The binder covers a largely helical surface of a bacterial antibiotic biosynthesis monooxygenase and reaches onto the neighbouring loops and strands. Phenylalanine and methionine side chains lie here among glutamines and lysines. The binder, a 94-residue miniprotein, meets them mainly with its third and fourth helices.

Target sequence: MLVIAGTIPIKPEKRQEAQQLARVLETETRKEPGCLMYTFYADQTDPNLFFIFEEWDSEEALQKHFQTEHMKKFMQQAPSLLAGKLSAKKYTVSAAAPL

Starting binder sequence: GLTPEQREARRAARDIIEFLRQLRREAGPEGNFTDEDFEELRRIIQDAAESLSLLLSPIVGFFAFIRRLYEAGVSAAKILRDIKPAKPFFEAMQ

In silico complex, binder last:
Amino acid sequence: MLVIAGTIPIKPEKRQEAQQLARVLETETRKEPGCLMYTFYADQTDPNLFFIFEEWDSEEALQKHFQTEHMKKFMQQAPSLLAGKLSAKKYTVSAAAPL
Amino acid sequence: GLTPEQREARRAARDIIEFLRQLRREAGPEGNFTDEDFEELRRIIQDAAESLSLLLSPIVGFFAFIRRLYEAGVSAAKILRDIKPAKPFFEAMQ
Repeated sequence: MLVIAGTIPIKPEKRQEAQQLARVLETETRKEPGCLMYTFYADQTDPNLFFIFEEWDSEEALQKHFQTEHMKKFMQQAPSLLAGKLSAKKYTVSAAAPL
Repeated sequence: GLTPEQREARRAARDIIEFLRQLRREAGPEGNFTDEDFEELRRIIQDAAESLSLLLSPIVGFFAFIRRLYEAGVSAAKILRDIKPAKPFFEAMQ
């Protein structure tokens, strides 16, 4: 299982457009085989700092995710929305269970 | 020597760069893809492959989708116009 966690700084004047793009990505990505979780959040202090949390059941599922039309459109549209660099980490996890 | 993973990454990068060259030859000026655009993207792809960067995976995925569009008959010019707005995304993740 893989976890992707990242921060996405958004231009204040583009926040509504970024929220709409995020909703489309959530909807389309959650339909993908092997997507266990895919959700955008906003920082409680800075609503223009988005956070993405993803869970994937395999590397193959994640690689196929990067080959989708909705990811192509995201990569094309995101640059005009960004206030700074994206940062993300990939965690390879052996197990996950409810706390 | 190079590990199998390193060889595969460099091969993938080479294939993508050669595909870009082919698209530029076919599209000519209608692609709106300058020498600077090409060199910047080539450098990003090559560096990602040489360092085995996590960025290589989304690059390979994006170009796999683009190649499917090309194989389905989308013109080289339209393909290059699709690639150009994604270049800054890969720059921002570097």

Every structure here is modelled, and every effect on binding comes from a computed interface score rather than an experiment. Substitutions are always in the binder, and each design is made from and compared with the best design so far, initially the starting sequence.

## Design 1: G61N and A92M

Together, G61N and A92M score far below the start. The binder's Gly61 only grazes target Phe66 and Gln67, and its Ala92 lies lightly against target Leu82, Lys85 and Leu86. Larger side chains may crowd either site, but the variant has no reliable modelled placement, and neither substitution can be singled out.

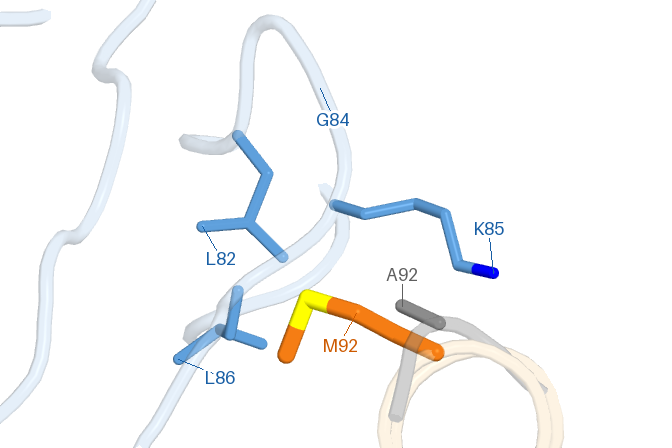
A92M overlaid on the earlier pose near target Leu82, Lys85 and Leu86, with the old side chain gray, the new one orange and target residues blue. Dashes in these pictures mark polar contacts in a single prediction; the text goes by what most predictions agree on, which may be fewer bonds.

## Design 2: D82T

With D82T, predicted affinity is far lower. Asp82, in binder helix 4, packs against target Lys72 and forms a salt bridge with it, while its backbone hydrogen-bonds to target Gln76. Threonine lacks the charge for that bridge, a plausible cause, although the new complex is too uncertain to inspect.

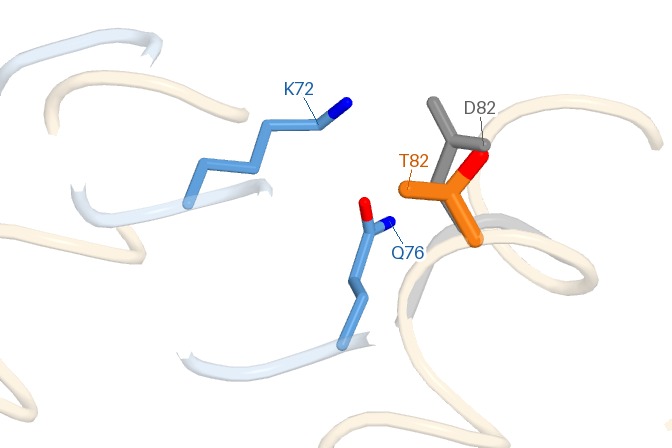
D82T on the earlier pose, beside target Lys72 and Gln76.

## Design 3: R68H

R68H makes a much poorer predicted binder. From helix 3, Arg68 hydrogen-bonds to both the backbone and the side chain of target Gln67. Histidine is shorter and probably cannot reproduce this arrangement. No dependable binding mode emerges for it.

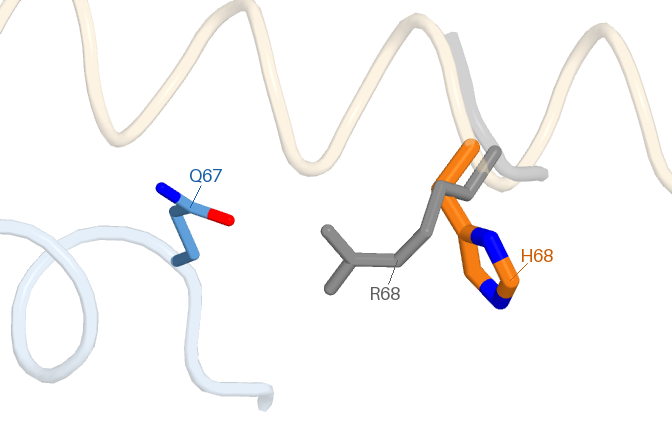
R68H beside target Gln67.

## Design 4: D82Y

D82Y is expected to reduce affinity greatly, and it leaves the binder's position unresolved. Tyrosine offers more packing surface than aspartate but no negative charge for target Lys72. That a large neutral residue fares as badly as a small one suggests that the salt bridge matters.

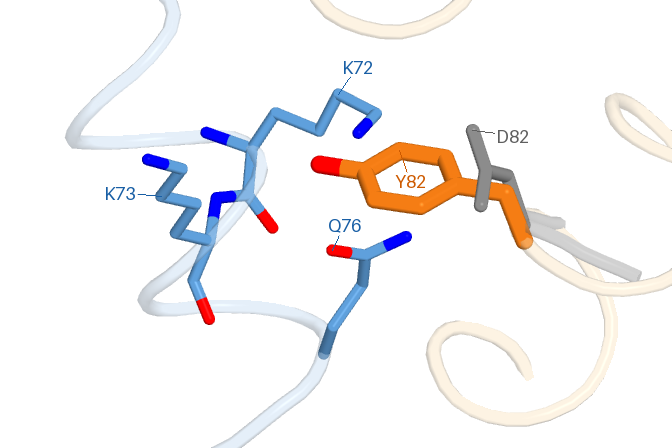
D82Y superimposed on the earlier pose, with target Lys72, Lys73 and Gln76.

## Design 5: F89L

F89L is inferior by the score. Phe89, in binder helix 4, lies across a hydrophobic patch formed by target Phe74, Met75, Ala78, Pro79 and Leu86. Leucine keeps Met75, Ala78 and Pro79 but loses Phe74 and Leu86. Both side chains are nonpolar, so the ring's advantage seems to lie in its reach and breadth.

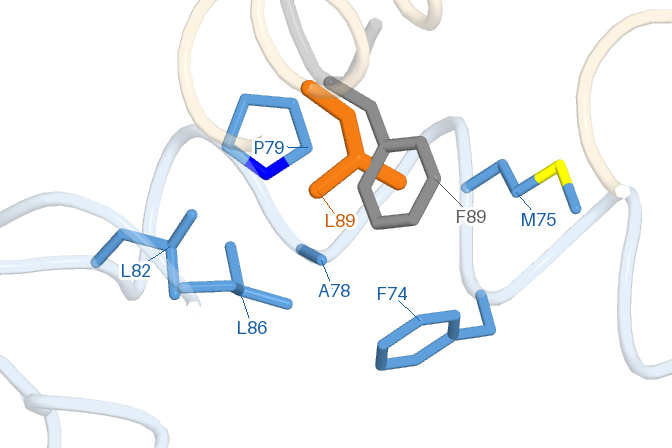
F89L among target Phe74, Met75, Ala78, Pro79, Leu82 and Leu86.

## Design 6: P58L and G61S

The pair P58L and G61S scores far below the start. Leu58 rests on target Phe66 as proline did, and Ser61 now packs there too. However, binder Phe62 loses target Lys72, and binder Ala64 and Phe65 lose target Gln67. Added bulk at one or both positions may shift helix 3, gaining a local contact at the expense of others farther along.

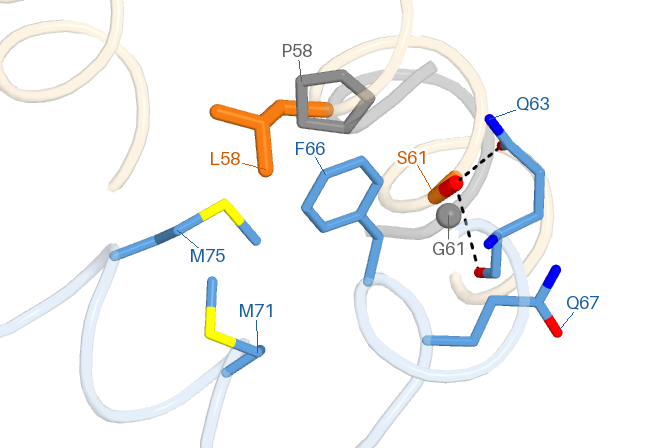
P58L and G61S with target Gln63, Phe66, Gln67, Met71 and Met75.

## Design 7: R68T and A92E

Predicted affinity is much lower with R68T and A92E, and the complex cannot be modelled with confidence. Threonine is probably too short for arginine's hydrogen bonds to target Gln67, while glutamate would bring a charge near target Leu82 and Leu86. Either could account for the loss.

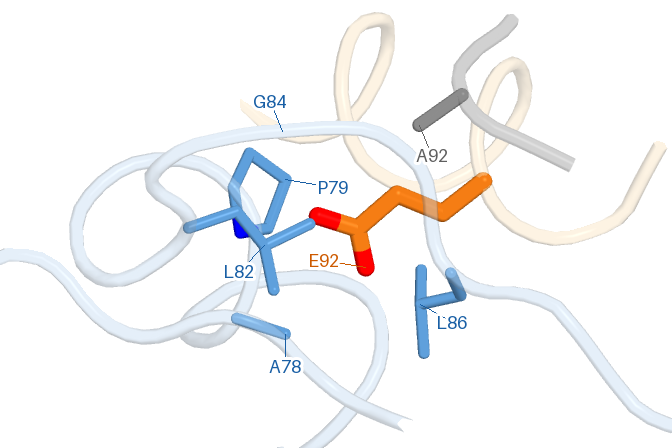
A92E laid onto the earlier pose near target Ala78, Pro79, Leu82 and Leu86.

## Design 8: A64Q and R68M

Combining A64Q with R68M gives a far poorer predicted binder, with no settled orientation. Both original residues meet target Gln67, Ala64 by packing and Arg68 by hydrogen bonding. Methionine is long but its side chain cannot donate those bonds, and glutamine may be too large for alanine's place.

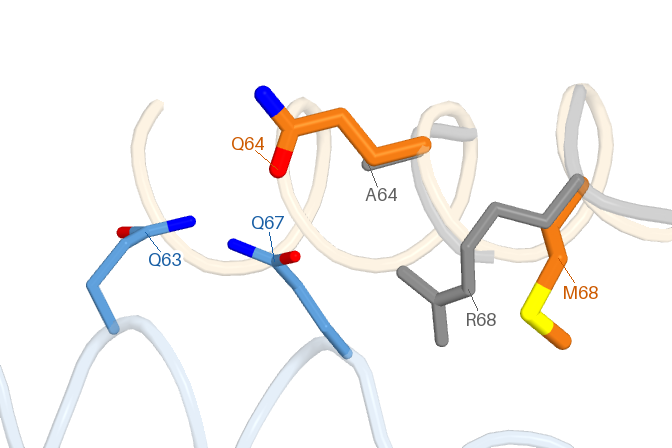
R68M and A64Q on the earlier pose, facing target Gln63 and Gln67.

## Design 9: A86L

A86L scores far below the start. The methyl group of Ala86, in binder helix 4, sits against target Met75. Leucine suits methionine chemically, so lack of room is the likelier problem, though there is no trustworthy structure to confirm it.

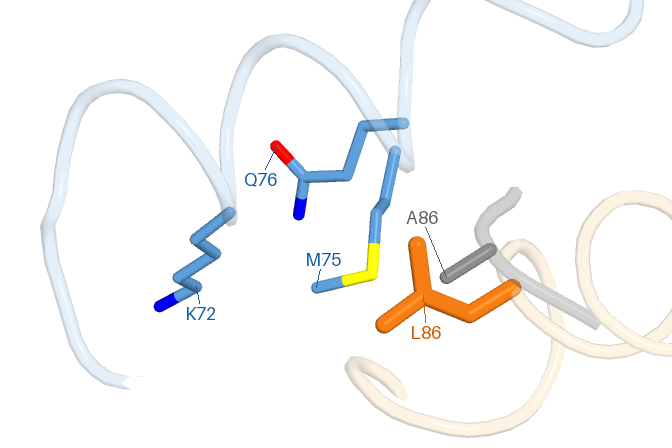
A86L near target Lys72, Met75 and Gln76.

## Design 10: G61E and A86V

G61E with A86V is expected to reduce affinity sharply. Each enlarges a small binder residue, Gly61 near target Phe66 and Gln67, and Ala86 against target Met75. Crowding would fit the earlier results at both positions, but the new contacts are uncertain and the two effects cannot be separated.

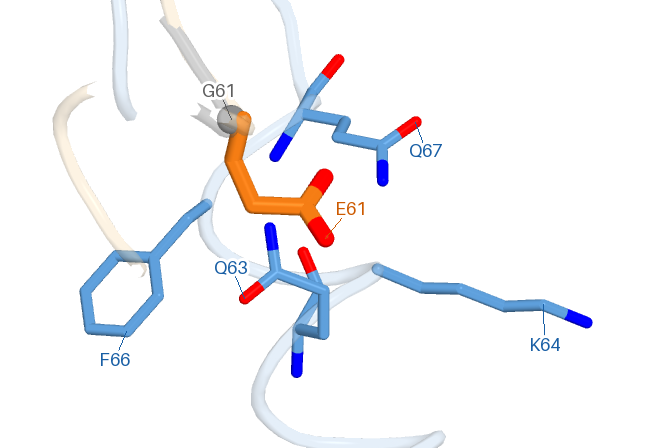
G61E overlaid on the earlier pose, with target Gln63, Lys64, Phe66 and Gln67.

## Design 11: F62P and Q94K

The design carrying F62P and Q94K is far inferior by the score and yields no convincing complex. Binder Phe62 packs against target Lys72 and Met75, and proline removes that ring and may distort helix 3. The binder's terminal Gln94 bonds to target Lys85 through its backbone, which lysine could also do, although the like charges might repel.

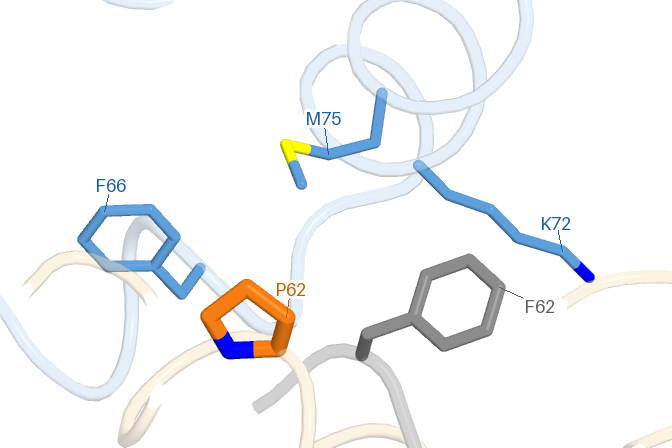
F62P with target Phe66, Lys72 and Met75.

## Design 12: D82N and F90I

With D82N and F90I, predicted affinity is far lower and the binding geometry is unclear. Asparagine keeps aspartate's shape without the charge that pairs with target Lys72. Isoleucine replaces a ring that rests on target Met75. This pair alone cannot show which matters more.

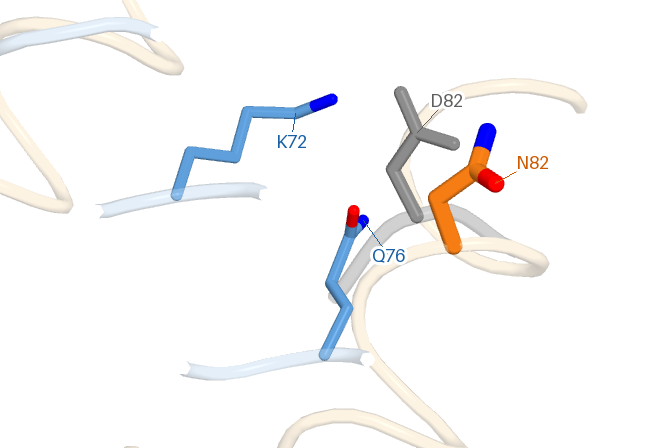
D82N on the earlier pose, next to target Lys72 and Gln76.

## Design 13: S57Q

S57Q leaves predicted affinity about the same and is not carried forward. Ser57, in binder helix 3, hydrogen-bonds to target Gln63, whereas glutamine reaches target Glu59 and Lys90 instead. Both pack against target Phe66. The exchange of polar partners appears roughly even.

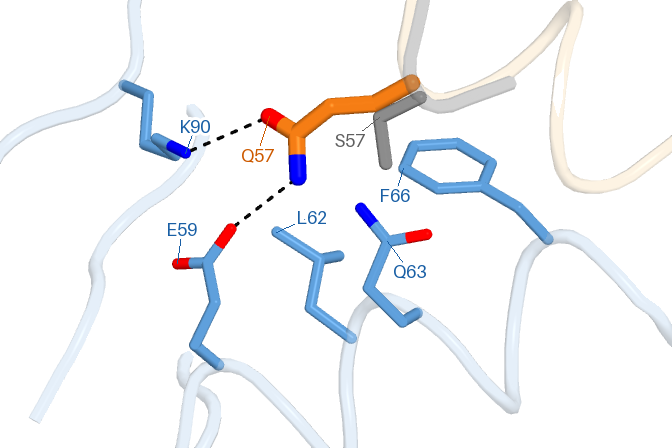
S57Q among target Glu59, Leu62, Gln63, Phe66 and Lys90.

## Design 14: F90I

On its own, F90I scores far below the start, so it is sufficient for a loss like that in design 12. Phe90, in binder helix 4, contacts target Met75, and aromatic rings often pair well with methionine sulfur. The shorter, branched isoleucine may fill this space poorly, but its placement cannot be established.

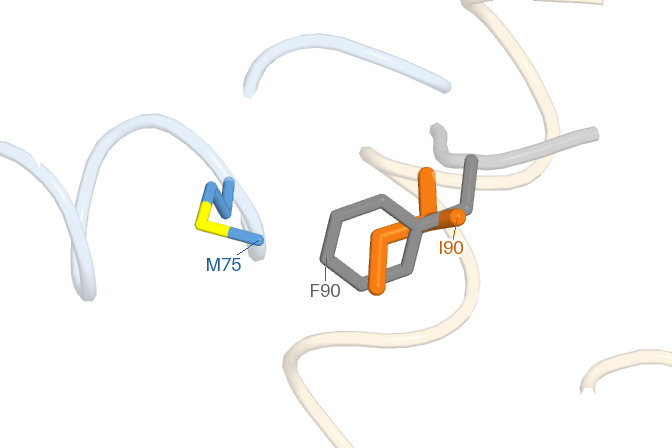
F90I beside target Met75.

## Design 15: L69Q

L69Q is expected to enhance affinity, and this becomes the best design so far. Leu69, in binder helix 3, only brushes target Lys72, and glutamine makes no persistent contact with the target. The contacts therefore do not explain the gain. A polar residue may simply be more suitable at the rim of the interface.

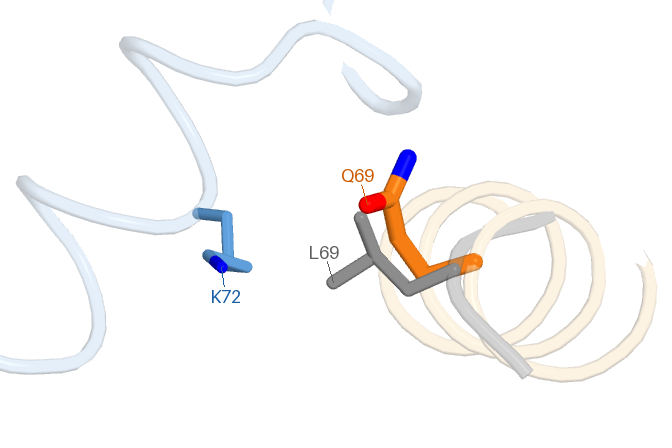
L69Q near target Lys72.

## Design 16: S57W and P58M

Adding S57W and P58M to the L69Q design gives a better predicted binder, and both are carried forward. Trp57 and Met58 pack against target Phe66 as their predecessors did, but methionine also reaches target Met75. Binder Leu54 now meets Phe66 as well. Fuller coverage of this nonpolar surface may explain the gain, and replacing proline may steady the helix, but neither substitution is tested alone.

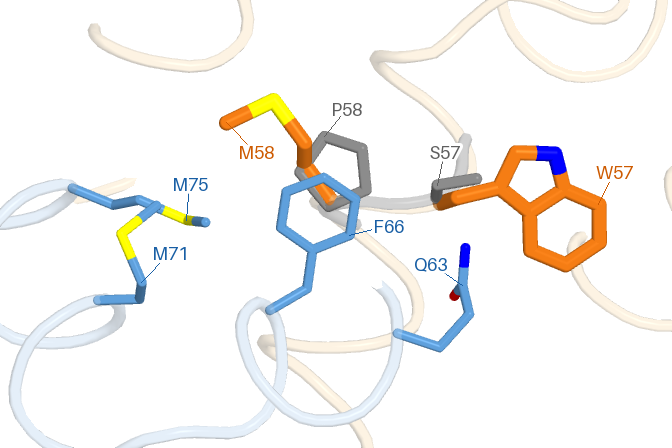
S57W and P58M with target Gln63, Phe66, Met71 and Met75.

## Design 17: L54R and D82P

L54R with D82P scores far below design 16, and no reliable arrangement of the two proteins is found. Arginine puts a charge where leucine covered target Phe66. Proline removes the salt bridge to target Lys72 and may also bend helix 4. Either or both could be responsible.

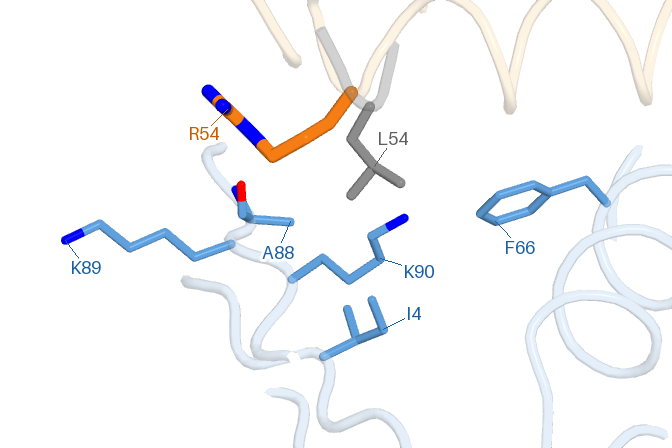
L54R superimposed on the earlier pose near target Ile4, Phe66, Ala88, Lys89 and Lys90.

## Design 18: F62Q

Predicted affinity is much lower with F62Q. Glutamine retains the backbone-to-backbone hydrogen bond with target Phe66 and the packing against target Lys72 and Met75, and it adds bonds to the backbone of target Phe66 and Thr68. Meanwhile, binder Phe65 loses target Thr68 and binder Ile66 loses target Lys72. The new hydrogen bonds apparently do not repay the cost of burying an amide in place of an aromatic ring.

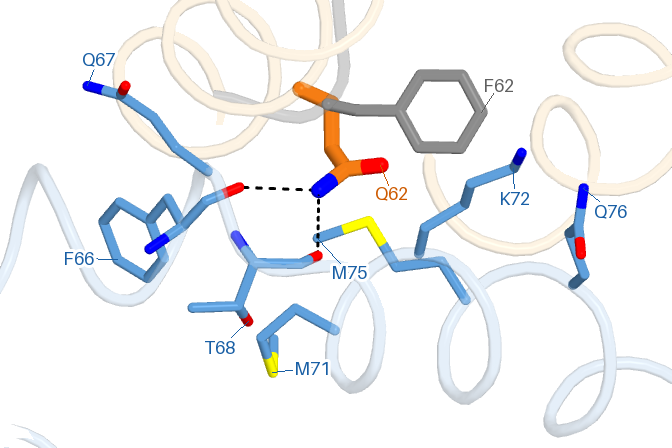
F62Q among target Phe66, Gln67, Thr68, Lys72 and Met75.

## Design 19: W57I and M58P

By the score, W57I with M58P is far inferior to design 16. Ile57 touches target Leu62 and Lys90 as well as Phe66, but the restored Pro58 no longer reaches target Met75. Binder Leu54 moves from target Phe66 to Lys89, while binder Ile66 and Ala86 lose target Lys72 and Met75, respectively. The pair seems to trade central packing for peripheral contacts.

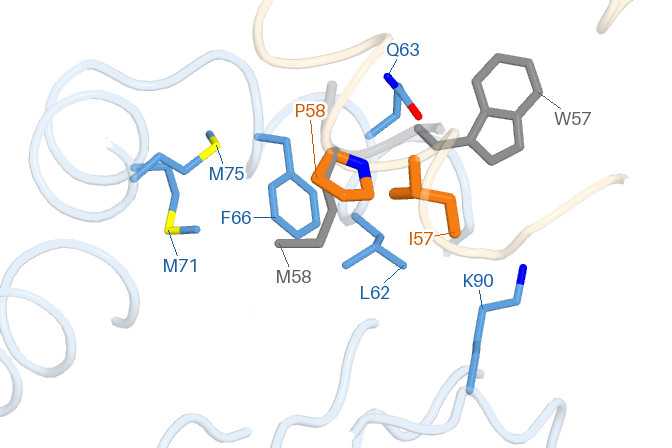
W57I and M58P with target Leu62, Phe66, Met75 and Lys90.

## The best design and what the target favors

The best design overall is design 16, which carries S57W, P58M and L69Q and scores far above the start.

Final binder sequence: GLTPEQREARRAARDIIEFLRQLRREAGPEGNFTDEDFEELRRIIQDAAESLSLLLWMIVGFFAFIRRQYEAGVSAAKILRDIKPAKPFFEAMQ

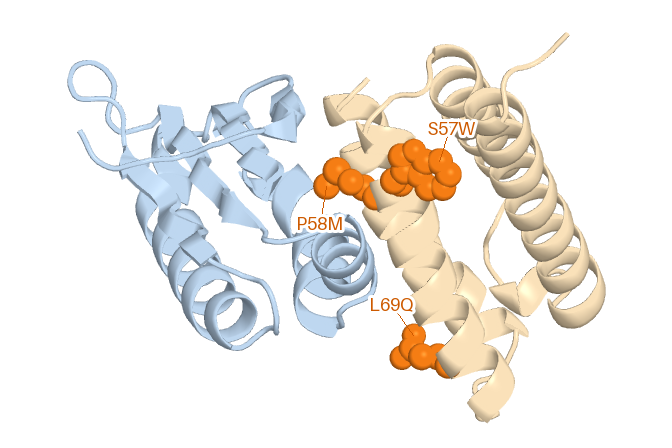
The final complex, with the target pale blue, the binder pale orange and the side chains that differ from the start as orange spheres.

The predictions favor broad nonpolar coverage of target Phe66, Met75 and the patch extending to Leu86. On binder helix 3, this means Leu54, the pair Trp57 and Met58, and an aromatic Phe62. On helix 4, phenylalanine is preferred to leucine at position 89 and to isoleucine at 90.

Around this core, they favor a negative charge at binder position 82 for target Lys72, and a long hydrogen-bond donor, arginine, at binder position 68 for target Gln67. Glutamine is preferred to leucine at the binder's peripheral position 69.

Binder position 86 is best kept small, as probably are 61, 64 and 92, although these three are changed only in pairs. The predictions argue against adding bulk at these sites, removing the charged partners of target Lys72 and Gln67, or giving up aromatic packing for extra hydrogen bonds.